The target is a 6-pyruvoyl tetrahydropterin synthase family protein from Candidatus Sysuiplasma superficiale.

Target sequence: MKISIDGWETGLRFVAGHFLPSIEKCSRLHGHNYALSIMVEGEPGDGGIVVDFIELKRLAHTLIERIDHRMLLPTAGKSMKITIEGEQYIISFNGKRYVIPQSDVATMPLENISAEELSRYFAQELARGLRAFSNISAVTATISEGKGQEASWEERLR

Starting minibinder: GDSDIEEFELPVDFLSSLNETVALIRKRLDPDETIELIHLNGNILDVTIRDKDGDERKVRFILKQ

Folding the sequences together gives this model.
């Protein structure tokens, strides 16, 4: 059995800023409206469902809240130099320098803030949050930046 | 399959627990029918049901206000 949630229509959405230093215009500071769609596969529990939609939405919103309305900085990559001076991040790459308050930033353990790596991050974090459910075998996260601009990642639990 | 989508309207307060909606659907299934997918899209709940012959049909619930 599978259960799924459409992120756009169900309000699993966030806004975030980023840049991708290795991609021409995407190396400029910009952002997207994002949606997180989720699919969970497993065996039905005693209630006849794989997992409660309310619980799944609550878990997803907890993850979204950490990064919503923030500049996302990748910490596992080498494309930019990131240092801290006082209460501010200093970001340098391609001859550019940005100074951003720490309170406006969310750091992520990713090489790039791409839709594909974001989909992997959400799938892995959702899987961690769902591991206590012995009946769940897989979770898929789909990150969308708009129509026809999406990436998916499946994380197997069992 | 070639099944049409059946549509039903449900009050929003009926879905304070989506598990209760699934339980209601299961009470109306034949014993040999299984639920394959439950998809939530805003106020639309689409349920894919497989019958004893392996044919699939969709049932749509529209959550009202």
């Amino acid at each position: 059995m599978k259960i799924s949630i459409d992120g756009w229509e169900t309000g699993l959405r966030f806004v975030a800023g980023h840049f991708l230093p290795s991609i021409e215009k995407c190396s400029r500071l910009h952002g997207h409206n994002y949606a997180l769609s989720i699919m969970v596969e497993g065996e039905p529990g005693d209630g006849g469902i794989v997992v409660d939609f309310i619980e799944l939405k609550r878990l997803a919103h907890t993850l979204i809240e950490r990064i919503d309305h923030r500049m996302l900085l990748p910490t596992a990559g080498k494309s930019m130099k990131i240092t801290i001076e006082g209460e501010q991040y200093i970001i340098s790459f391609n001859g550019k320098r940005y100074v951003i308050p720490q309170s406006d930033v969310a750091t992520m353990p990713l090489e790039n803030i791409s839709a594909e790596e974001l989909s992997r991050y959400f799938a892995q974090e959702l899987a961690r949050g769902l591991r206590a459910f012995s009946n769940i075998s897989a979770v898929t996260a789909t990150i969308s930046e708009g129509k026809g601009q999406e990436a998916s990642w499946e994380e197997r639990l069992r | 399959g070639d099944s049409d989508i059946e549509e039903f309207e449900l009050p929003v307060d009926f879905l304070s627990s989506l598990n209760e909606t699934v339980a209601l659907i299961r009470k109306r299934l034949d014993p040999d029918e299984t639920i394959e997918l439950i998809h939530l899209n805003g106020n639309i709940l689409d349920v894919t049901i497989r019958d004893k012959d392996g044919d699939e049909r969709k049932v749509r619930f529209i959550l009202k206000q």

Every structure and binding outcome here is computed rather than measured.

## Round 1: positions 35 and 40

Do valine in place of the binder's Ile35 and arginine in place of Leu40 leave binding intact? No, predicted binding is severely impaired, and the starting design remains the current lead.

Ile35 lies against the target's Met1. On the same binder strand, Leu40 hydrogen-bonds to the backbone of the target's Ser4 and Asp6 and touches Ile5, Thr10 and Phe53. The variant has no reliable pose. A charge on this largely nonpolar patch may be costly, but either mutation could be responsible.

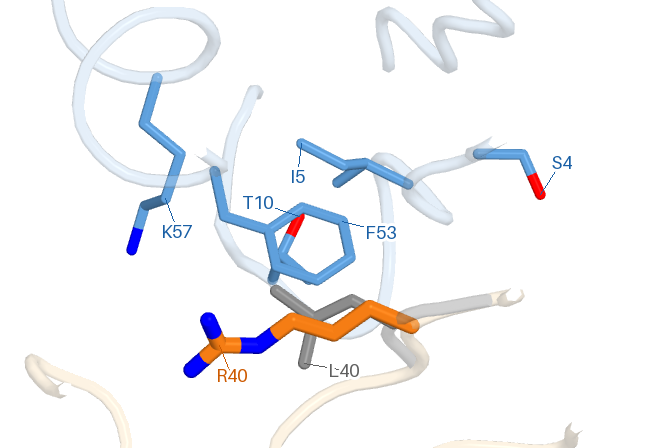
Arginine in place of Leu40 near Ser4, Ile5, Thr10, Phe53 and Lys57, with the old side chain gray, the new one orange and target residues blue. Dashes in these pictures mark polar contacts in a single prediction; the description keeps to bonds found in a majority of the models.

## Round 2: position 41

Does alanine in place of Asn41 hurt binding? No, it is predicted to help, and this variant becomes the current lead.

At the strand's end, Asn41 touches the target's Asp6 and Glu9; alanine keeps only Glu9. The binder's Val22 gains contact with the target's Gly48, while Leu40 loses Ile5. Perhaps a small side chain fits this acidic loop more easily.

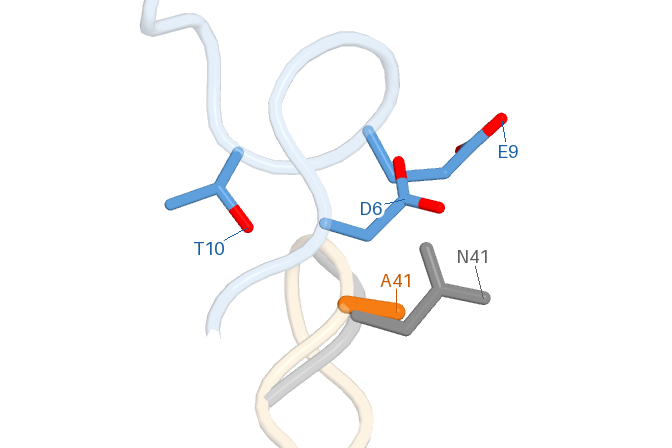
Alanine in place of Asn41, near the target's Asp6, Glu9 and Thr10.

## Round 3: position 42

Does valine in place of Gly42 enhance binding? No, it sharply reduces predicted binding and is dropped.

This loop glycine uses its backbone to hydrogen-bond with the target's Glu9 and Thr10. With valine, the binder cannot be placed confidently. Branching right beside the backbone may restrict the turn.

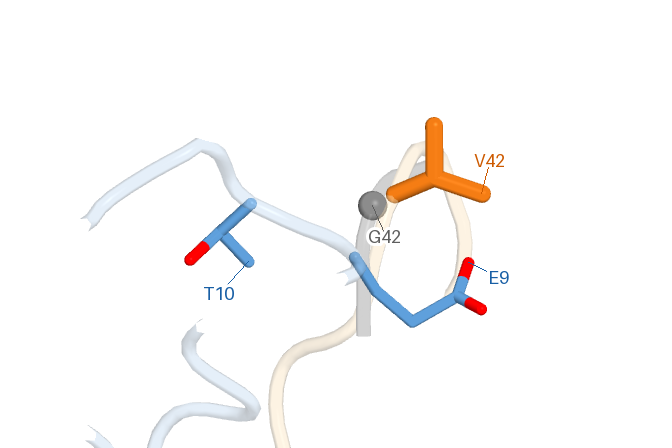
Valine in place of Gly42, near the target's Glu9 and Thr10.

## Round 4: positions 35 and 38

Tryptophan in place of Ile35, with asparagine in place of Ile38, would impair recognition of the target. True? True, predicted recognition is far poorer, so the current lead stands.

Ile35 contacts the target's Met1, while Ile38 pairs with the backbone of Lys2 and Ser4 and rests on Phe53. No dependable pose emerges. Tryptophan may crowd the strand, and asparagine is a poor nonpolar partner, but their effects cannot be separated.

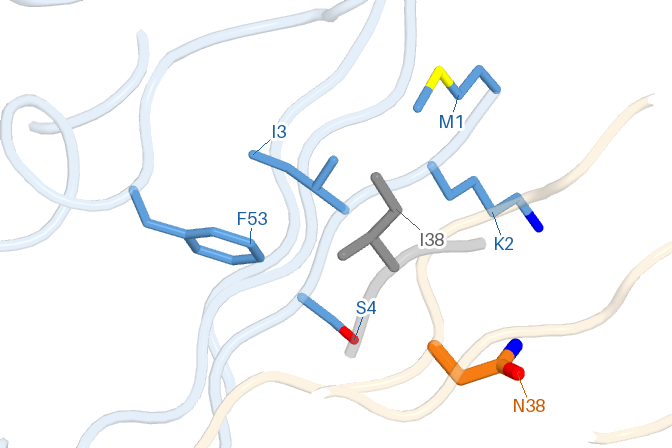
Asparagine in place of Ile38, overlaid on the earlier pose, near the target's Met1, Lys2, Ile3, Ser4 and Phe53.

## Round 5: position 19

Does lysine in place of Asn19 make a stronger binder than the current lead, or a weaker one? A stronger one, by prediction, and it takes over as the lead.

From the binder's helix, Asn19 touches Gly47 and Ile49 in a target loop. Lysine keeps both and adds a salt bridge to the target's Asp46, which plausibly explains the gain.

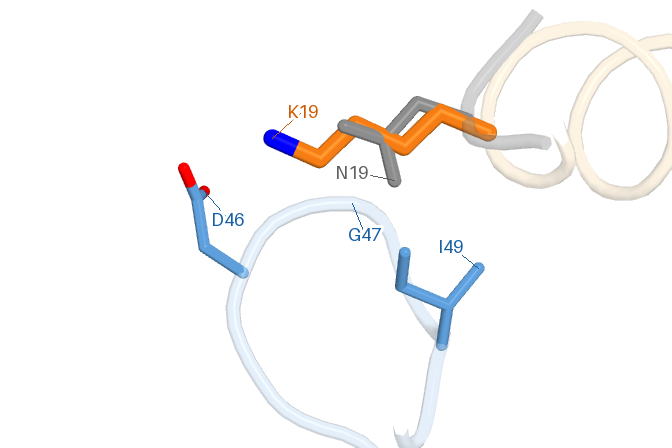
Lysine in place of Asn19, near the target's Asp46, Gly47 and Ile49.

## Round 6: position 42

What would you anticipate from leucine in place of Gly42? Essentially no change in predicted binding, so glycine stays.

The backbone hydrogen bond to the target's Thr10 gives way to packing against Glu9, and the binder's Val22 loses the target's Gly48. Leucine branches farther from the backbone than valine, which may be why it is tolerated.

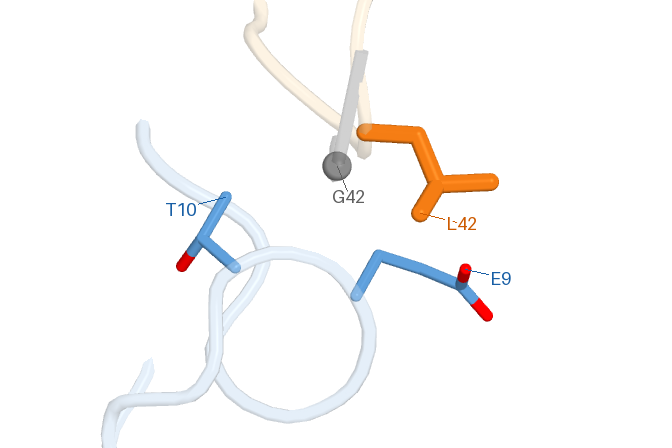
Leucine in place of Gly42, near the target's Glu9 and Thr10.

## Round 7: positions 14 and 49

Do leucine in place of Phe14 and valine in place of the binder's Ile49 leave binding intact? Yes, and predicted binding improves greatly. Both are carried forward.

Neither original residue contacts the target consistently. Leu14, in a loop, only grazes the target's Ile54 and Lys57; Val49, on a strand, makes no lasting contact. The binder's Val22 loses the target's Gly48. These contacts do not explain the gain, and neither mutation alone can be credited.

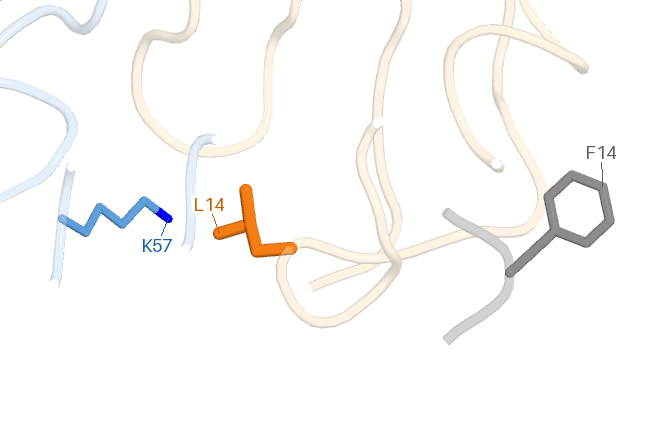
Leucine in place of Phe14 near the target's Lys57, with the old binder overlaid on the new pose.

## Round 8: position 12

Does alanine in place of Val12 hurt binding? Yes, predicted binding suffers, and valine stays.

Neither side chain at this loop position holds a contact with the target. The cause may therefore lie in the binder's own packing.

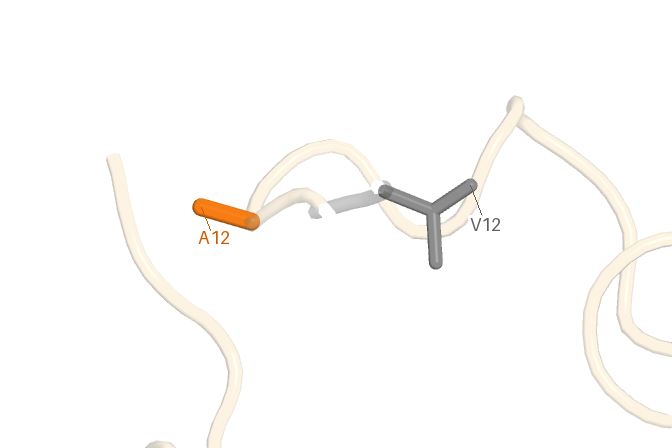
Alanine in place of Val12, with the old binder overlaid on the new pose and no target residue close enough to draw.

## Round 9: positions 36 and 39

Do glutamine in place of Glu36 and leucine in place of His39 enhance binding? No, predicted binding is unaltered, and neither is kept.

Position 36 retains its backbone pairing with the target's Lys2. His39 hydrogen-bonds to the target's Ser4 and touches Asp6, whereas leucine leans on Ser4 and Ile5. The binder's Leu40 gains a backbone hydrogen bond to the target's Thr10. Gains and losses may balance.

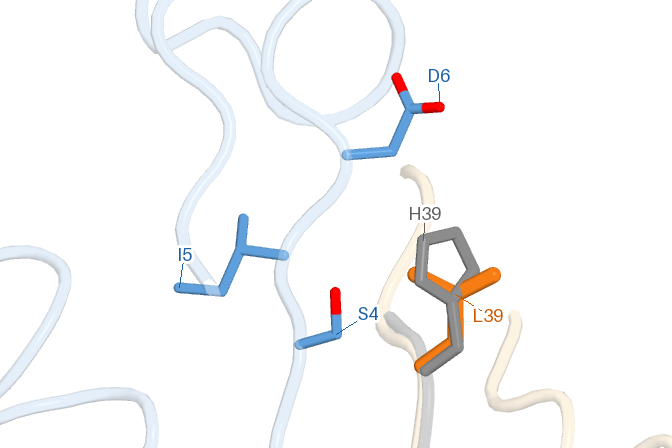
Leucine in place of His39, near the target's Ser4, Ile5 and Asp6.

## Round 10: positions 36 and 45

Glutamine in place of Glu36, with valine in place of Leu45, would impair recognition. True? True, according to the prediction, and both are set aside.

Position 36 still pairs with the target's Lys2. Leu45, on the neighboring strand, reaches the target's Phe53, but the shorter valine does not. That loss may outweigh the contact the binder's Leu40 gains with the target's Ile5.

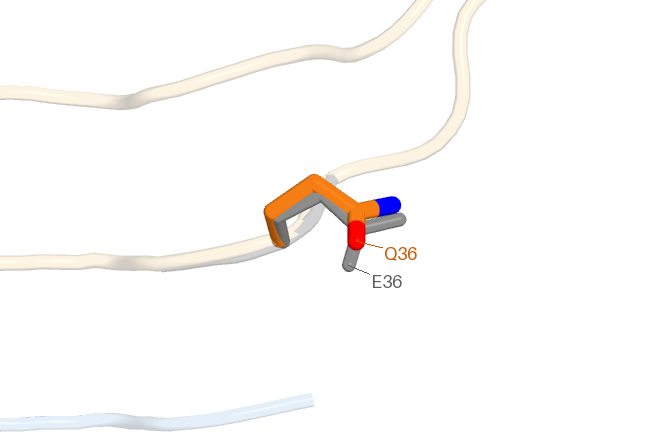
Glutamine in place of Glu36, with no target residue close enough to draw.

## Round 11: position 17

Does asparagine in place of Ser17 give a stronger binder or a weaker one? A weaker one, as modelled, so serine stays.

Ser17, just before the helix, brushes the target's Asp52; asparagine loses that touch. The binder's Val22 regains the target's Gly48, but Leu18 loses its backbone hydrogen bond to Asp52. Serine may help position the start of the helix.

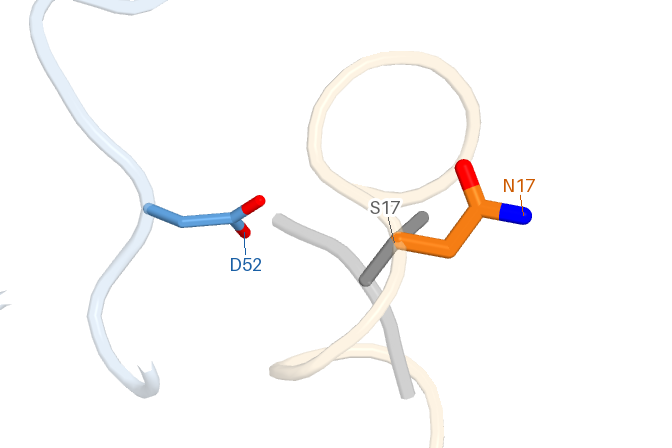
Asparagine in place of Ser17, near the target's Asp52.

## Round 12: position 36

What would you expect from glutamine in place of Glu36 alone? Essentially no predicted change, and the current lead stands.

Both residues pair with the target's Lys2 through the backbone, which needs no side-chain charge. This points to valine at 45 as the likely cause of the decline in round 10.

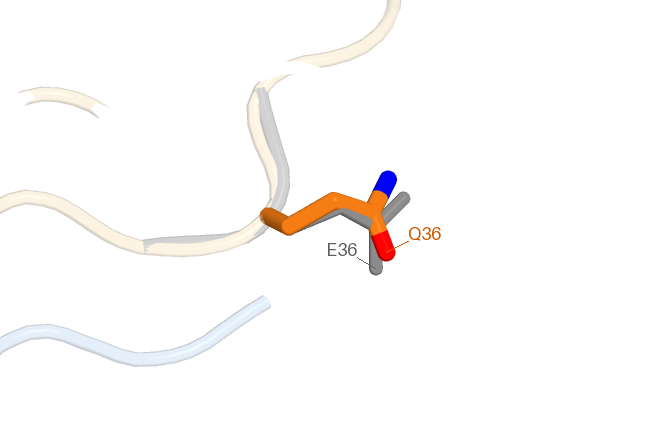
Glutamine in place of Glu36, with no target residue near enough to show.

## Round 13: positions 18 and 19

Do tyrosine in place of Leu18 and histidine in place of Lys19 leave binding intact? No, they impair predicted binding and are discarded.

Like leucine, tyrosine contacts the target's Ile49, Asp52 and Phe53, but the backbone hydrogen bond to Asp52 disappears. Histidine touches the target's Ile49, giving up Gly47 and the Asp46 salt bridge. The binder's Leu45 also loses Phe53. Any of these losses could contribute.

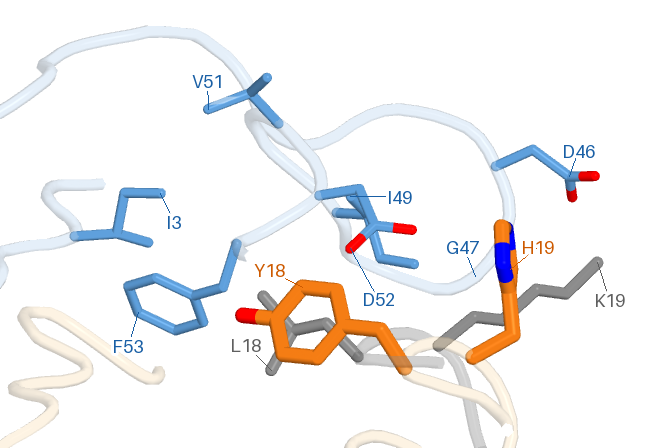
Tyrosine and histidine in place of Leu18 and Lys19, near the target's Ile3, Asp46, Gly47, Ile49, Val51, Asp52 and Phe53.

## Round 14: position 37

Does tyrosine in place of Leu37 hurt binding? No, predicted binding is essentially unchanged, and leucine is retained.

On the pairing strand, leucine touches the target's Lys2 and Ile3, and tyrosine only Lys2. The Ile3 contact seems dispensable here.

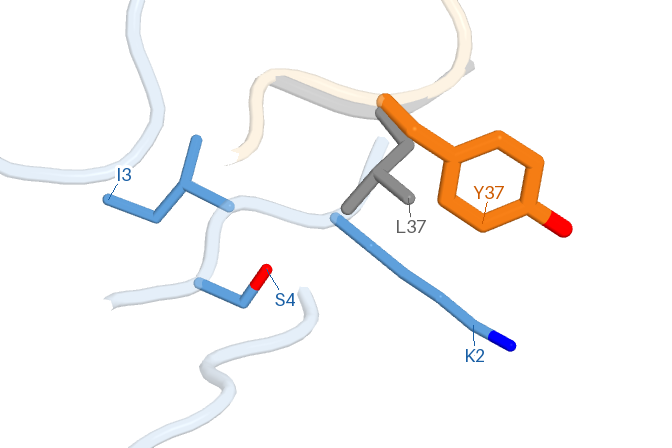
Tyrosine in place of Leu37, near the target's Lys2, Ile3 and Ser4.

## Round 15: position 18

Does phenylalanine in place of Leu18 enhance binding? No, it reduces predicted binding, so leucine stays.

The ring keeps the contacts with the target's Ile49, Asp52 and Phe53 but, like tyrosine, forfeits the backbone hydrogen bond to Asp52. Aromatic bulk may nudge the helix out of position.

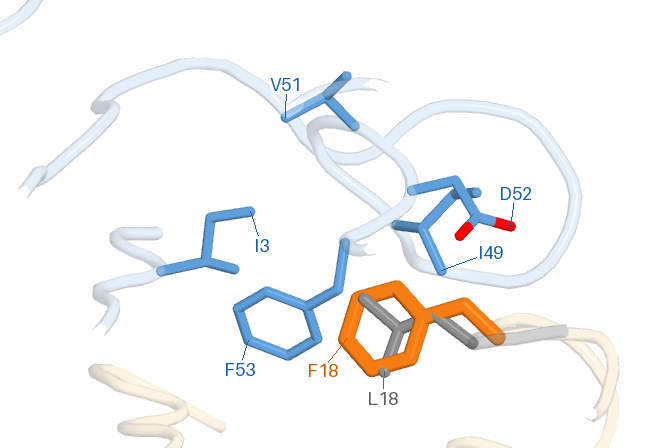
Phenylalanine in place of Leu18, near the target's Ile3, Ile49, Val51, Asp52 and Phe53.

## Round 16: position 55

Lysine in place of Asp55 would impair recognition. True? Not true; predicted recognition holds steady, and the mutation is not adopted.

Neither residue at this strand position engages the target steadily, which probably explains why reversing the charge matters little.

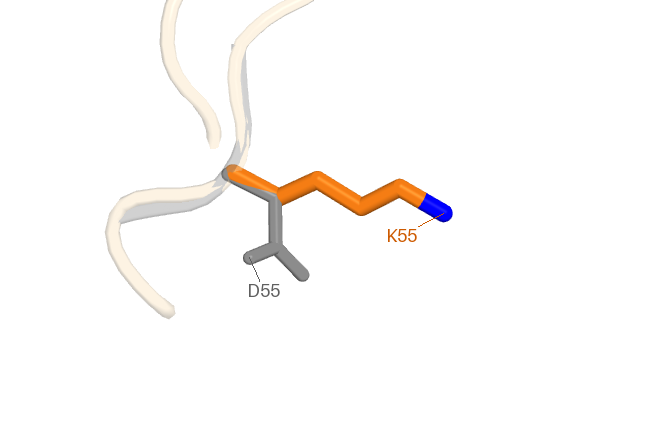
Lysine in place of Asp55, with no target residue close enough to draw.

## Round 17: positions 19 and 42

Do glutamine in place of Lys19 and arginine in place of Gly42 make a stronger binder or a weaker one? A weaker one, by prediction, so the current lead holds.

Glutamine loses the target's Gly47 and the Asp46 salt bridge, merely skimming Gly48 and Ile49. Arginine lies against the target's Glu9, without glycine's hydrogen bonds to Glu9 and Thr10. The binder's Leu15 gains the target's Phe53 and Ile54, and Leu18 gains Ile3, while Val22 loses Ile49 and Ile38 loses Met1. The lost polar contacts may dominate, but neither mutation is isolated.

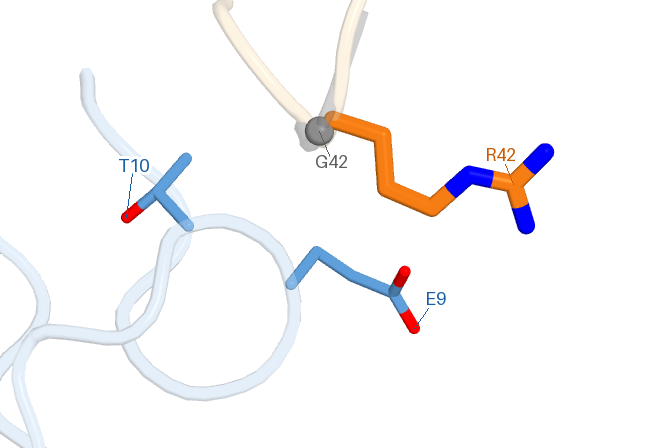
Arginine in place of Gly42, near the target's Glu9 and Thr10.

## What the predictions favor

The best design comes from round 7 and carries Leu14, Lys19, Ala41 and Val49. It has a confidently modelled interface and is predicted to bind far better than the start.

Final sequence: GDSDIEEFELPVDLLSSLKETVALIRKRLDPDETIELIHLAGNILDVTVRDKDGDERKVRFILKQ

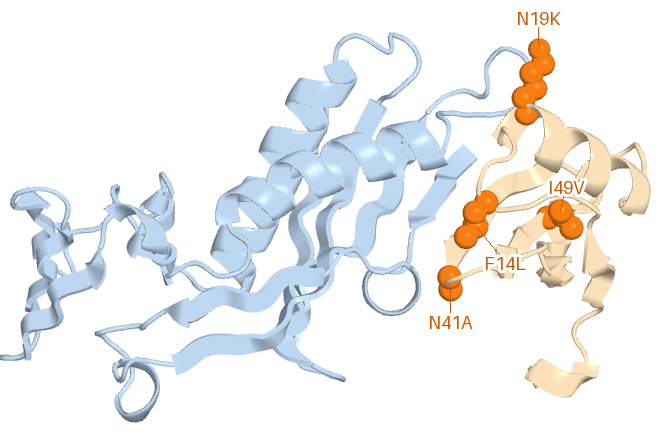
The final complex, with the target pale blue, the binder pale orange and side chains that differ from the start as orange spheres.

The predictions favor a binder strand whose residues 36, 38 and 40 pair with the backbone of the target's Lys2, Ser4 and Asp6. Aliphatic side chains at binder positions 18, 38, 40 and 45 surround the target's Phe53, while Ile35 covers the target's Met1 and Val22 meets its Ile49.

At the edges, they favor Ser17 and Leu18 beside the target's Asp52, lysine at 19 for its Asp46, and alanine at 41 with glycine or leucine at 42 beside its Glu9. The Leu14 and Val49 pair and Val12 are worth keeping, though contacts do not say why. Positions 36, 37, 39 and 55 tolerate the replacements tried.

The predictions argue against valine at 42, aromatic rings at 18 and shortening Leu45. Polar or charged residues at 38 and 40, and replacements for Lys19, also look risky, though these appear only alongside other mutations.